The target is an SMI1/KNR4 family protein from Micromonospora, and the sequence used here may be a single domain of it.

Target sequence: MAASSVPLTTVLPVTDDRRALPPALSEAHEVGFDYRDGAGVDFEPYPDFLDAGETAEWWRAWTGNAELDGSEFRVFGQDGTGGLAAFWLVRDGEPIERQPVVFLGSEGEMGVVAQNLWAYLWLLADGFGPWEATAYPDHEHEPRMDGRLTEIAERWAPSQRRSASEVIAAAREEFPGFEELIDSMCR

The binder is a nanobody of 119 residues, which starts as: QVQLQESGGGLVQAGGSLRLSCAASGSISSFAAVGWYRQAPGKLRELVAAILKSGSTIYADSVKGRFTISRDNAKNTVYLQMNSLKAEDTAVYYCNALVYTSELNGEYWGQGTQVTVSS

Backbone model:
């Protein structure tokens, strides 16, 4: 059998009502992240995306804007202070794996941290979580490559290997208007 | 590349209304955001209103309740209905779009249309 063949359900977008994460992201989340007393990665992954109600509550609180529902985001985890990481569904018609990953911090820090899921996997493999990527290079961070996350990134994104600094720079270059757009939503 | 063409500016008495239009050369339903900025002489350009890809709308506090942004996806046109105009609304109004598709990536601006509110 093509045991390596991908079942149809594996390639379908995970934007259905069940809020299931993409399989590659679920695998990375099961590895976990090592805080290392602040020198590592401070990230608590979720098993599923937040639902629409939870997303709307978060986005209204974060922006102070009751007219928004946050439907452009699919939230999949948080840092230790309650900042959230999400896909930003900004590319029309594209599956969720091709949407950029963003971080929206509890103190107003924010950024696009990866151009898509594949870049995000290599960011994680290089020892950066969403907050650490947003804070780069202005935060003292001791990244450590993770062999388990590297194996996952090599399986799902073999042609996409890039250093964390390259991932971060590319994301910022592609989406230079992100922060201004988010600020315009706030009350 | 996206082209944006504003129209509908002009001179109006305080308390009056104007409707601005912005015609886009691309499909506005695919834009991450599209809307209006304004710039008065000697002031910084500021956001007035925007429509997000989701359909959600954003307004500056100074115009909330008086201005309404809308879009017609079939005509690729964004509108700004400006009611209860004040002298402080006098500015050049610019259409702006943020586009992040597989083929187009960037921020695009129109040439601007003058709105003058006389007292």
């Amino acid at each position: 059998m093509a045991a390596s063949s991908v079942p149809l359900t594996t390639v379908l977008p995970v934007t259905d009502d069940r809020r299931a994460l993409p399989p590659a992201l679920s695998e990375a989340h099961e590895v976990g992240f090592d805080y290392r007393d602040g020198a590592g990665v401070d990230f608590e992954p979720y098993p599923d995306f937040l639902d629409a109600g939870e997303t709307a509550e978060w986005w209204r609180a974060w922006t102070g804007n009751a007219e928004l529902d946050g439907s452009e985001f699919r939230v999949f985890g948080q840092d230790g202070t309650g900042g959230l990481a999400a896909f930003w569904l900004v590319r029309d018609g594209e599956p969720i794996e091709r949407q950029p990953v963003v971080f929206l911090g509890s103190e107003g820090e924010m950024g696009v941290v990866a151009q898509n899921l594949w870049a995000y996997l290599w960011l994680l493999a290089d020892g950066f979580g969403p907050w650490e990527a947003t804070a780069y290079p202005d935060h003292e961070h001791e990244p450590r490559m993770d062999g388990r996350l590297t194996e996952i990134a090599e399986r799902w994104a073999p042609s996409q290997r890039r250093s964390a600094s390259e991932v971060i720079a590319a994301a910022r270059e592609e989406f230079p208007g992100f922060e201004e757009l988010i600020d315009s939503m706030c009350r | 590349q996206v082209q944006l063409q504003e129209s509908g500016g002009g001179l109006v008495q305080a308390g009056g209304s104007l409707r601005l239009s912005c015609a886009a050369s691309g499909s506005i339903s695919s834009f991450a955001a599209v809307g209006w900025y304004r710039q008065a002489p000697g002031k910084l350009r500021e956001l007035v209103a925007a429509i997000l890809k989701s359909g959600s709308t954003i307004y500056a506090d100074s115009v909330k309740g008086r201005f309404t942004i809308s879009r017609d996806n079939a005509k690729n046109t964004v509108y700004l209905q400006m009611n209860s105009l004040k002298a402080e609304d006098t500015a050049v109004y610019y259409c702006n779009a943020l586009v992040y598709t597989s083929e187009l990536n960037g921020e695009y601006w129109g040439q601007g249309t003058q709105v003058t509110v006389s007292s």

The site combines a helical stretch of the target, including Glu180, Leu181, Ser184 and Met185, with Trp88 on a strand and loops carrying Asp69, Val90, Asp92, Phe175 and Pro176. Residues are numbered sequentially along each chain, so the nanobody's numbers follow no antibody scheme.

All the structures and outcomes here are computed, and none has been measured. Each variant is compared with the parent, meaning the best design so far, and replacements are always in the binder.

## Phenylalanine at 56

What happens with Ser56Phe, at a CDR2 serine that only grazes the target's Leu68 and Asp69? The variant is a poorer predicted binder, and the modelling finds no reliable pose for it. A large, nonpolar ring may be a bad neighbour for the charged Asp69.

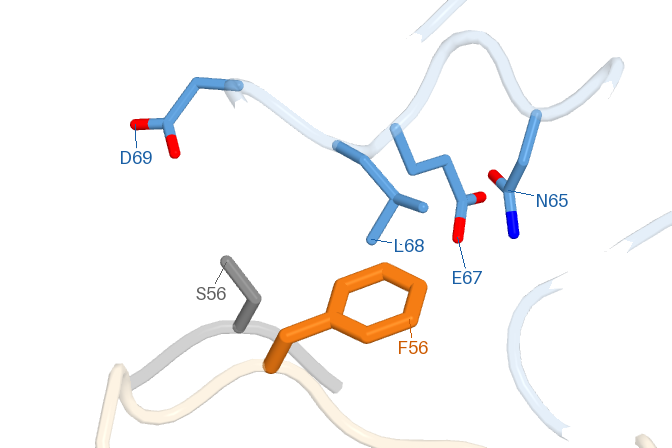
Ser56Phe beside the target's Leu68 and Asp69, with the old side chain in gray, the new one in orange and target residues in blue. Throughout, dashed lines are the polar contacts of just the one model drawn; the discussion ignores those that don't recur across predictions.

## Positions 30, 52 and 56

How does Ser30His/Leu52Tyr/Ser56Ile fare? In the parent, Ser30 of CDR1 rests against the target's Asp92, Leu52 of CDR2 against Met185, and Ser56 brushes Leu68 and Asp69. This variant is predicted to bind worse, and its placement is uncertain. All three side chains grow, so crowding is plausible, but no single replacement can be blamed.

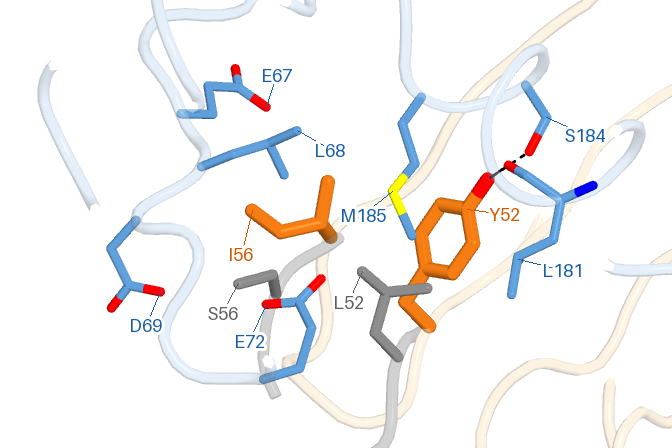
Leu52Tyr and Ser56Ile, with target residues including Leu68, Asp69 and Met185.

## Positions 59, 100 and 102

What about Tyr59Asn/Tyr100Arg/Ser102Asn? Tyr59 has no steady contact with the target. In CDR3, Tyr100 lies against the target's Trp88, Val90 and Phe175, while Ser102 just reaches Glu94. The result is a poorer predicted binder with no convincing pose. Putting a charge into that hydrophobic patch is the natural suspect, although the three effects cannot be separated.

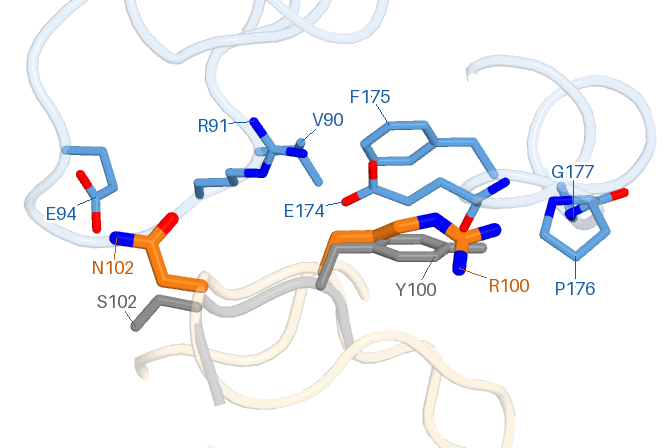
Tyr100Arg and Ser102Asn near the target's Val90, Glu94 and Phe175, with the variant laid onto the parent's pose.

## Leucine at 56

Does Ser56Leu change the picture where the serine skims the target's Leu68 and Asp69? It is predicted to bind worse than the parent, and no dependable complex emerges. Like phenylalanine, leucine adds nonpolar bulk and removes a hydroxyl, which probably suits the neighbouring aspartate badly.

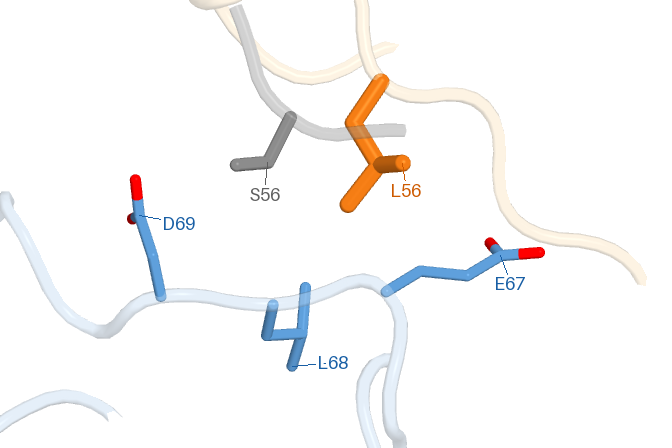
Ser56Leu alongside the target's Glu67, Leu68 and Asp69.

## Phenylalanine at 52

What does Leu52Phe do to a position that leans on the target's Met185? It makes a poorer predicted binder, whose position on the target is left in doubt. Both side chains are hydrophobic, so shape is the likelier problem: a rigid ring may not fit where the branched leucine does.

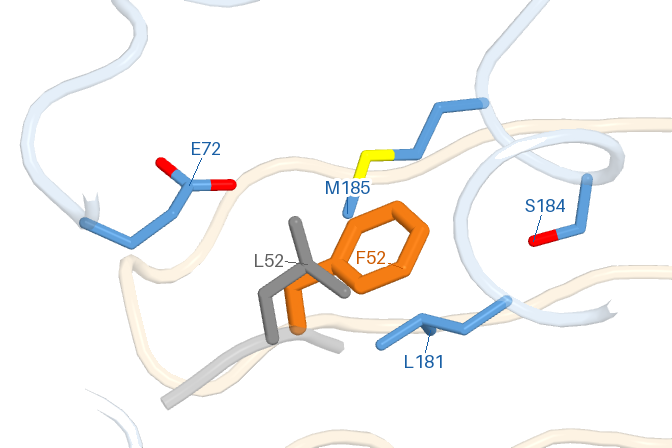
Leu52Phe with the target's Leu181, Ser184 and Met185.

## Asparagine at 56

How does Ser56Asn compare with the serine and its faint contact with the target's Leu68 and Asp69? This variant is a better predicted binder and becomes the parent. Asn56 forms a hydrogen bond to Asp69. Its amide reaches farther than a serine hydroxyl and can donate to a carboxylate, which the nonpolar residues tried here cannot do. That probably explains the gain.

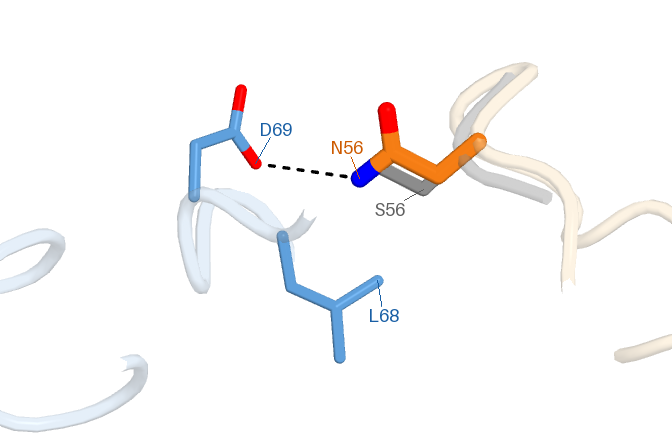
Ser56Asn next to the target's Leu68 and Asp69.

## Leucine at 100

What comes of Tyr100Leu? In the new parent, the tyrosine sits against the target's Trp88, Val90 and Phe175 and hydrogen-bonds to the backbone of Gly177. The variant is predicted to bind far worse and cannot be placed with confidence. Leucine keeps the hydrophobic character but gives up both the flat ring and the hydroxyl, so greasiness alone seems insufficient here.

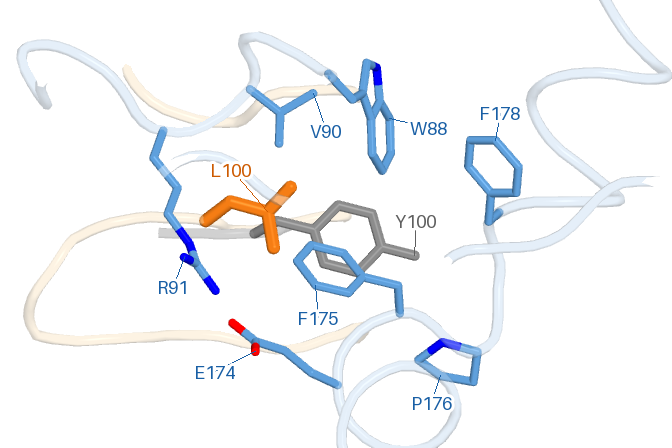
Tyr100Leu among the target's Trp88, Val90 and Phe175.

## Valine at 107

What is the effect of Glu107Val, at a CDR3 glutamate that lies close to the target's Glu180? The variant is a far better predicted binder and takes over as the parent. Val107 nestles against the target's Pro176, while Tyr100 loses its hydrogen bond to the Gly177 backbone. The likely benefit is twofold: repulsion between neighbouring negative charges disappears, and a small hydrophobic side chain meets the nonpolar proline ring.

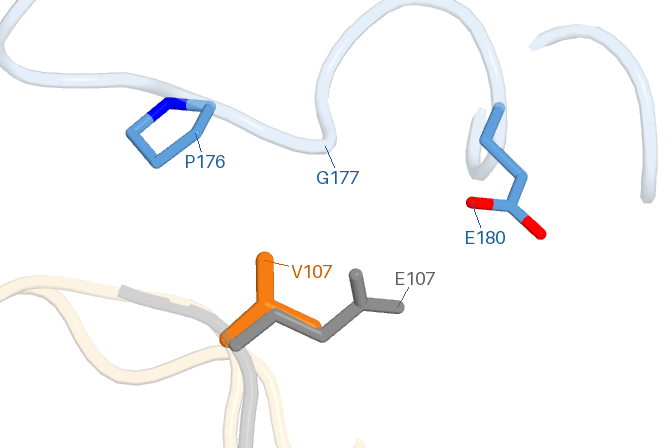
Glu107Val with the target's Pro176, Gly177 and Glu180.

## Valine at 33

How does the interface respond to Ala33Val, where a CDR1 alanine touches the target's Leu181? The design is predicted to bind far worse, with no trustworthy pose. Valine adds only two methyl groups, which suggests that alanine already fills the space available against Leu181.

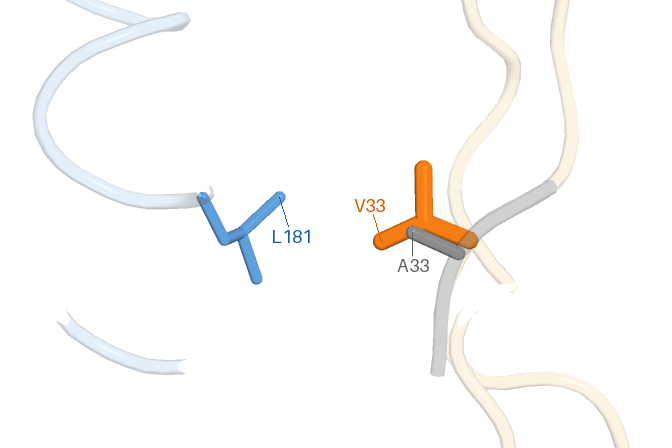
Ala33Val facing the target's Leu181.

## Positions 32, 52 and 106

Where does Ala32Val/Leu52Asn/Gly106Arg lead? Ala32 contacts the target's Val90, Leu52 contacts Met185, and Gly106 lightly touches Pro176. Together the replacements give a far poorer predicted binder that settles into no clear pose. Added bulk at the two small residues or lost hydrophobic contact at 52 could each be responsible.

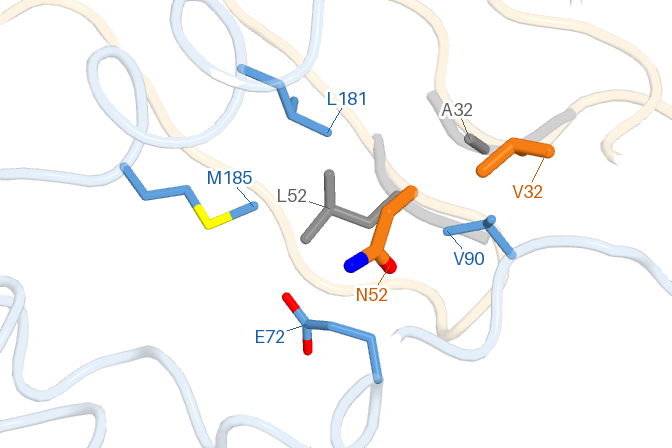
Leu52Asn and Ala32Val near the target's Val90, Leu181 and Met185, with the variant laid onto the parent's pose.

## Leucine at 100, with Val107

What does Tyr100Leu do now that the parent carries Val107? The tyrosine still covers the target's Trp88, Val90 and Phe175, but its hydrogen bond now goes to the backbone of Pro176. Once again the variant is predicted to bind far worse, and its pose is unresolved. The improvement at 107 apparently cannot make up for losing the tyrosine.

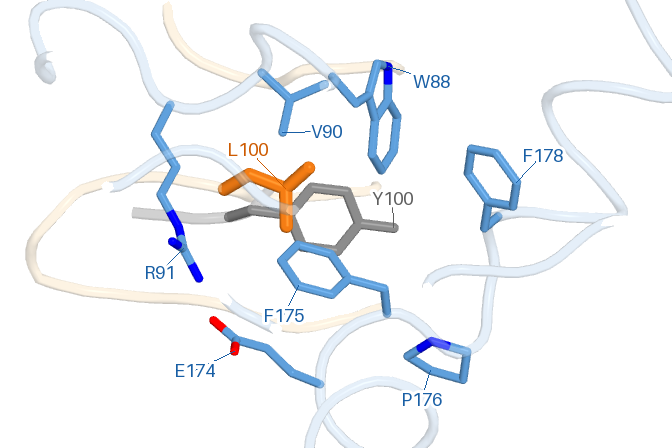
Tyr100Leu with the target's Trp88, Val90, Phe175 and Pro176.

## Phenylalanine at 30

What follows from Ser30Phe, at the serine resting against the target's Asp92? A poorer predicted binder results. Phe30 still touches Asp92, so the contacts alone do not explain the drop. One possibility is that the ring shields a carboxylate from water without offering it a polar partner.

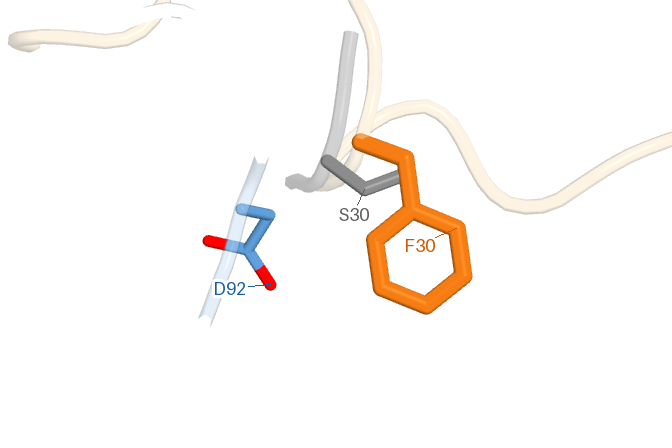
Ser30Phe beside the target's Asp92.

## Tryptophan at 100

How does Tyr100Trp measure up to the tyrosine, which meets the target's Trp88, Val90 and Phe175 and bonds to the Pro176 backbone? It is predicted to bind far worse, and the model cannot place it reliably. Being aromatic is evidently not enough. The indole is wider and puts its hydrogen-bond donor in a different spot, so this patch may call for tyrosine's particular geometry.

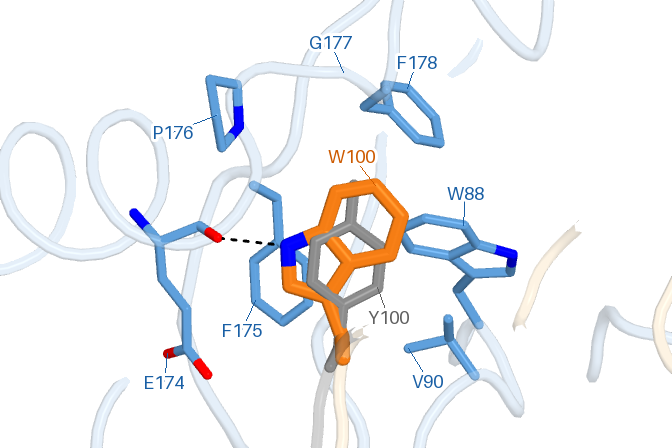
Tyr100Trp among the target's Trp88, Val90, Phe175 and Pro176.

## Isoleucine at 53

What happens with Lys53Ile? This CDR2 lysine lies against the target's Val90 and Asp92 and forms a salt bridge with the aspartate. The variant is a better predicted binder and is carried forward. Ile53 keeps contact with both residues, though the salt bridge is gone. Salt bridges at a protein's surface often contribute little, because water competes for both charges, and a less flexible hydrophobic side chain may be a better match for Val90.

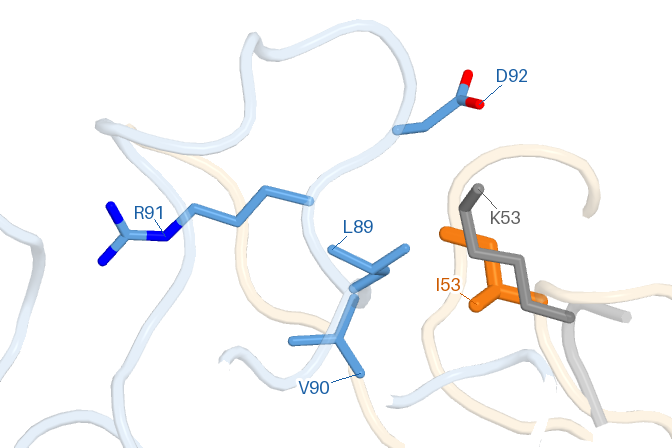
Lys53Ile with the target's Val90, Arg91 and Asp92.

## Positions 29, 58 and 100

How does Ser29Gly/Ile58Leu/Tyr100Trp turn out? Ser29 grazes the target's Asp92, Ile58 rests on Met185, and Tyr100 contacts Trp88, Val90 and Phe175 while bonding to the Pro176 backbone. The combination is predicted to bind far worse.

Gly29 and Leu58 keep the same partners. Trp100 covers the same patch plus Gly177, but bonds to the backbone of Glu174, a bond the binder's Asn105 now loses. The binder's Leu52 also parts from Leu181 and its Leu98 from Gly177, while its Lys64 comes near the target's like-charged Arg187. Tryptophan is the likeliest cause, given its result alone in the previous parent, though the other replacements may contribute.

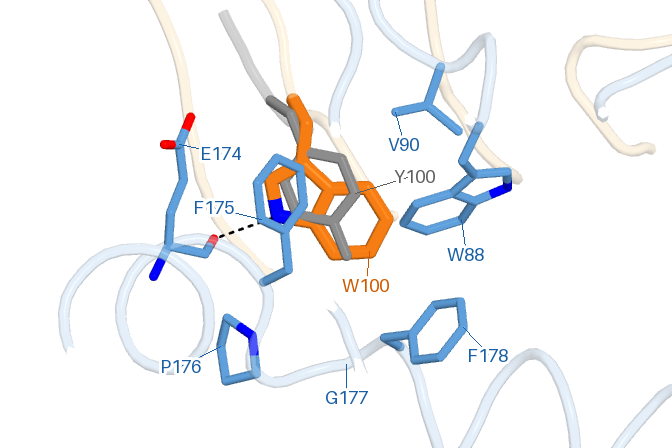
Tyr100Trp with the target's Trp88, Val90, Glu174, Phe175 and Gly177.

## Isoleucine at 34

What does Val34Ile do at a CDR1 position with no steady target contact? Predicted binding is about the same, and the parent stays. Ile34 makes no lasting contact either, as might be expected of a conservative replacement off the binding surface.

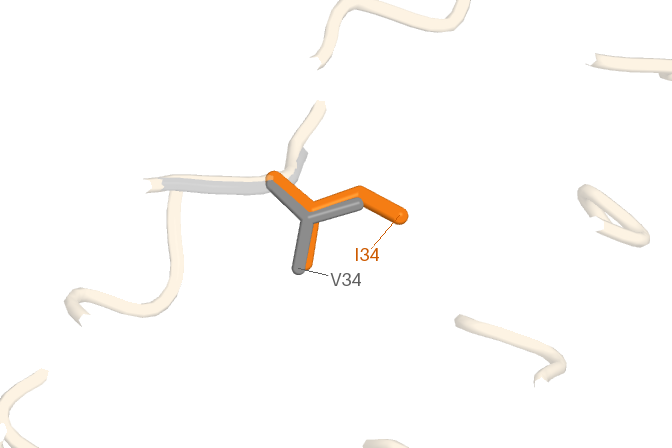
Val34Ile, with no target residue close enough to be drawn.

## Positions 34, 57 and 104

And Val34Ile/Thr57Leu/Leu104Ser, spread over the three CDRs at residues with no consistent hold on the target? This variant is predicted to bind better, and it becomes the parent with all three replacements. None of the new side chains makes a steady target contact, so contacts do not explain the gain. Val34Ile alone made little difference, which points to the other two or to the combination, perhaps acting through loop shape.

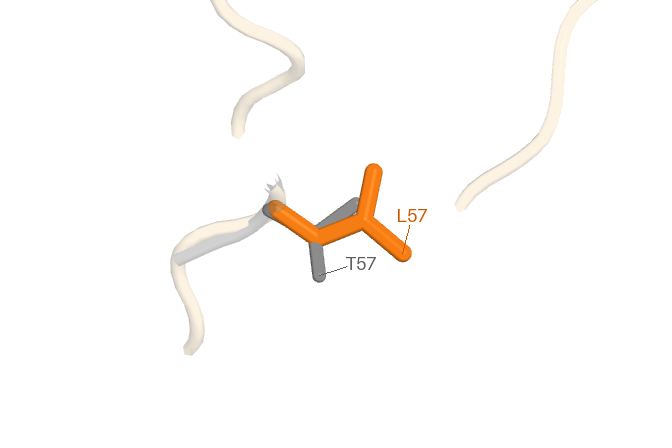
Thr57Leu, with no target residue near enough to be shown.

## Glutamate at 59

What is the result of Tyr59Glu, at a residue that now has a backbone hydrogen bond with the target's Arg187? Predicted binding is essentially unchanged, so the parent is kept. The bond survives, which makes sense for one that does not need the side chain at 59. Glu59 also sits near the target's like-charged Glu67, with no evident net cost.

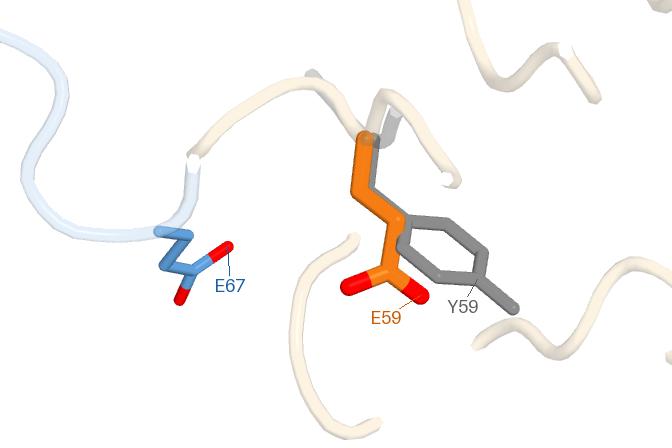
Tyr59Glu near the target's Glu67.

## The resulting design

The best design overall carries Val34Ile/Lys53Ile/Ser56Asn/Thr57Leu/Leu104Ser/Glu107Val. It is a far better predicted binder than the starting nanobody, and its interface is modelled with confidence.

Final sequence: QVQLQESGGGLVQAGGSLRLSCAASGSISSFAAIGWYRQAPGKLRELVAAILISGNLIYADSVKGRFTISRDNAKNTVYLQMNSLKAEDTAVYYCNALVYTSESNGVYWGQGTQVTVSS

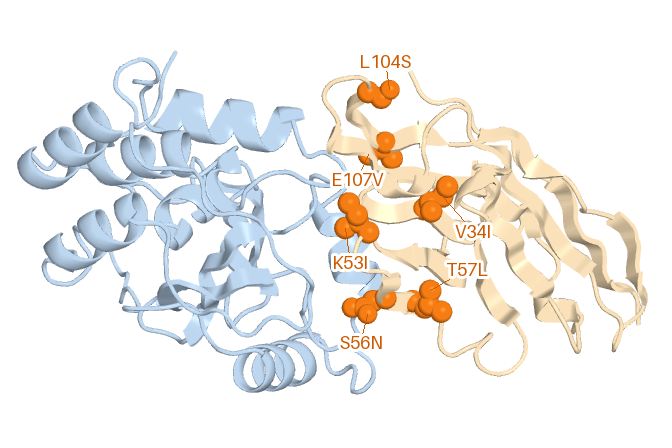
The whole final complex, with the target in pale blue, the binder in pale orange and the side chains that differ from the start as orange spheres.

## What this target wants

The predictions favor a hydrophobic centre filled with side chains of just the right size. The binder's Tyr100 covers the target's Trp88, Val90 and Phe175 and bonds to the Pro176 backbone, and neither leucine nor tryptophan stands in for it. Around the target's Leu181 and Met185, the binder presents a small Ala33 together with Leu52, Ile58 and Leu98. Branched hydrophobic residues are also favored at binder position 107, against Pro176, and at 53, which joins Ala32 against Val90.

Polar partners surround that centre. The predictions favor asparagine at binder position 56, which in the final model bonds to the target's Asp69 and Ser71, and serine over phenylalanine at 30, beside Asp92. The binder's Asn105 bonds to the Glu174 backbone, and its framework residues Arg45, Asp61 and Lys64 form salt bridges with the target's Glu180, Arg187 and Glu67 respectively, although no variant tests these.

The predictions argue against a negative charge at binder position 107 near the target's Glu180, nonpolar bulk at 56, an aromatic ring at 30 or 52, extra bulk at 33, and giving up the tyrosine at 100.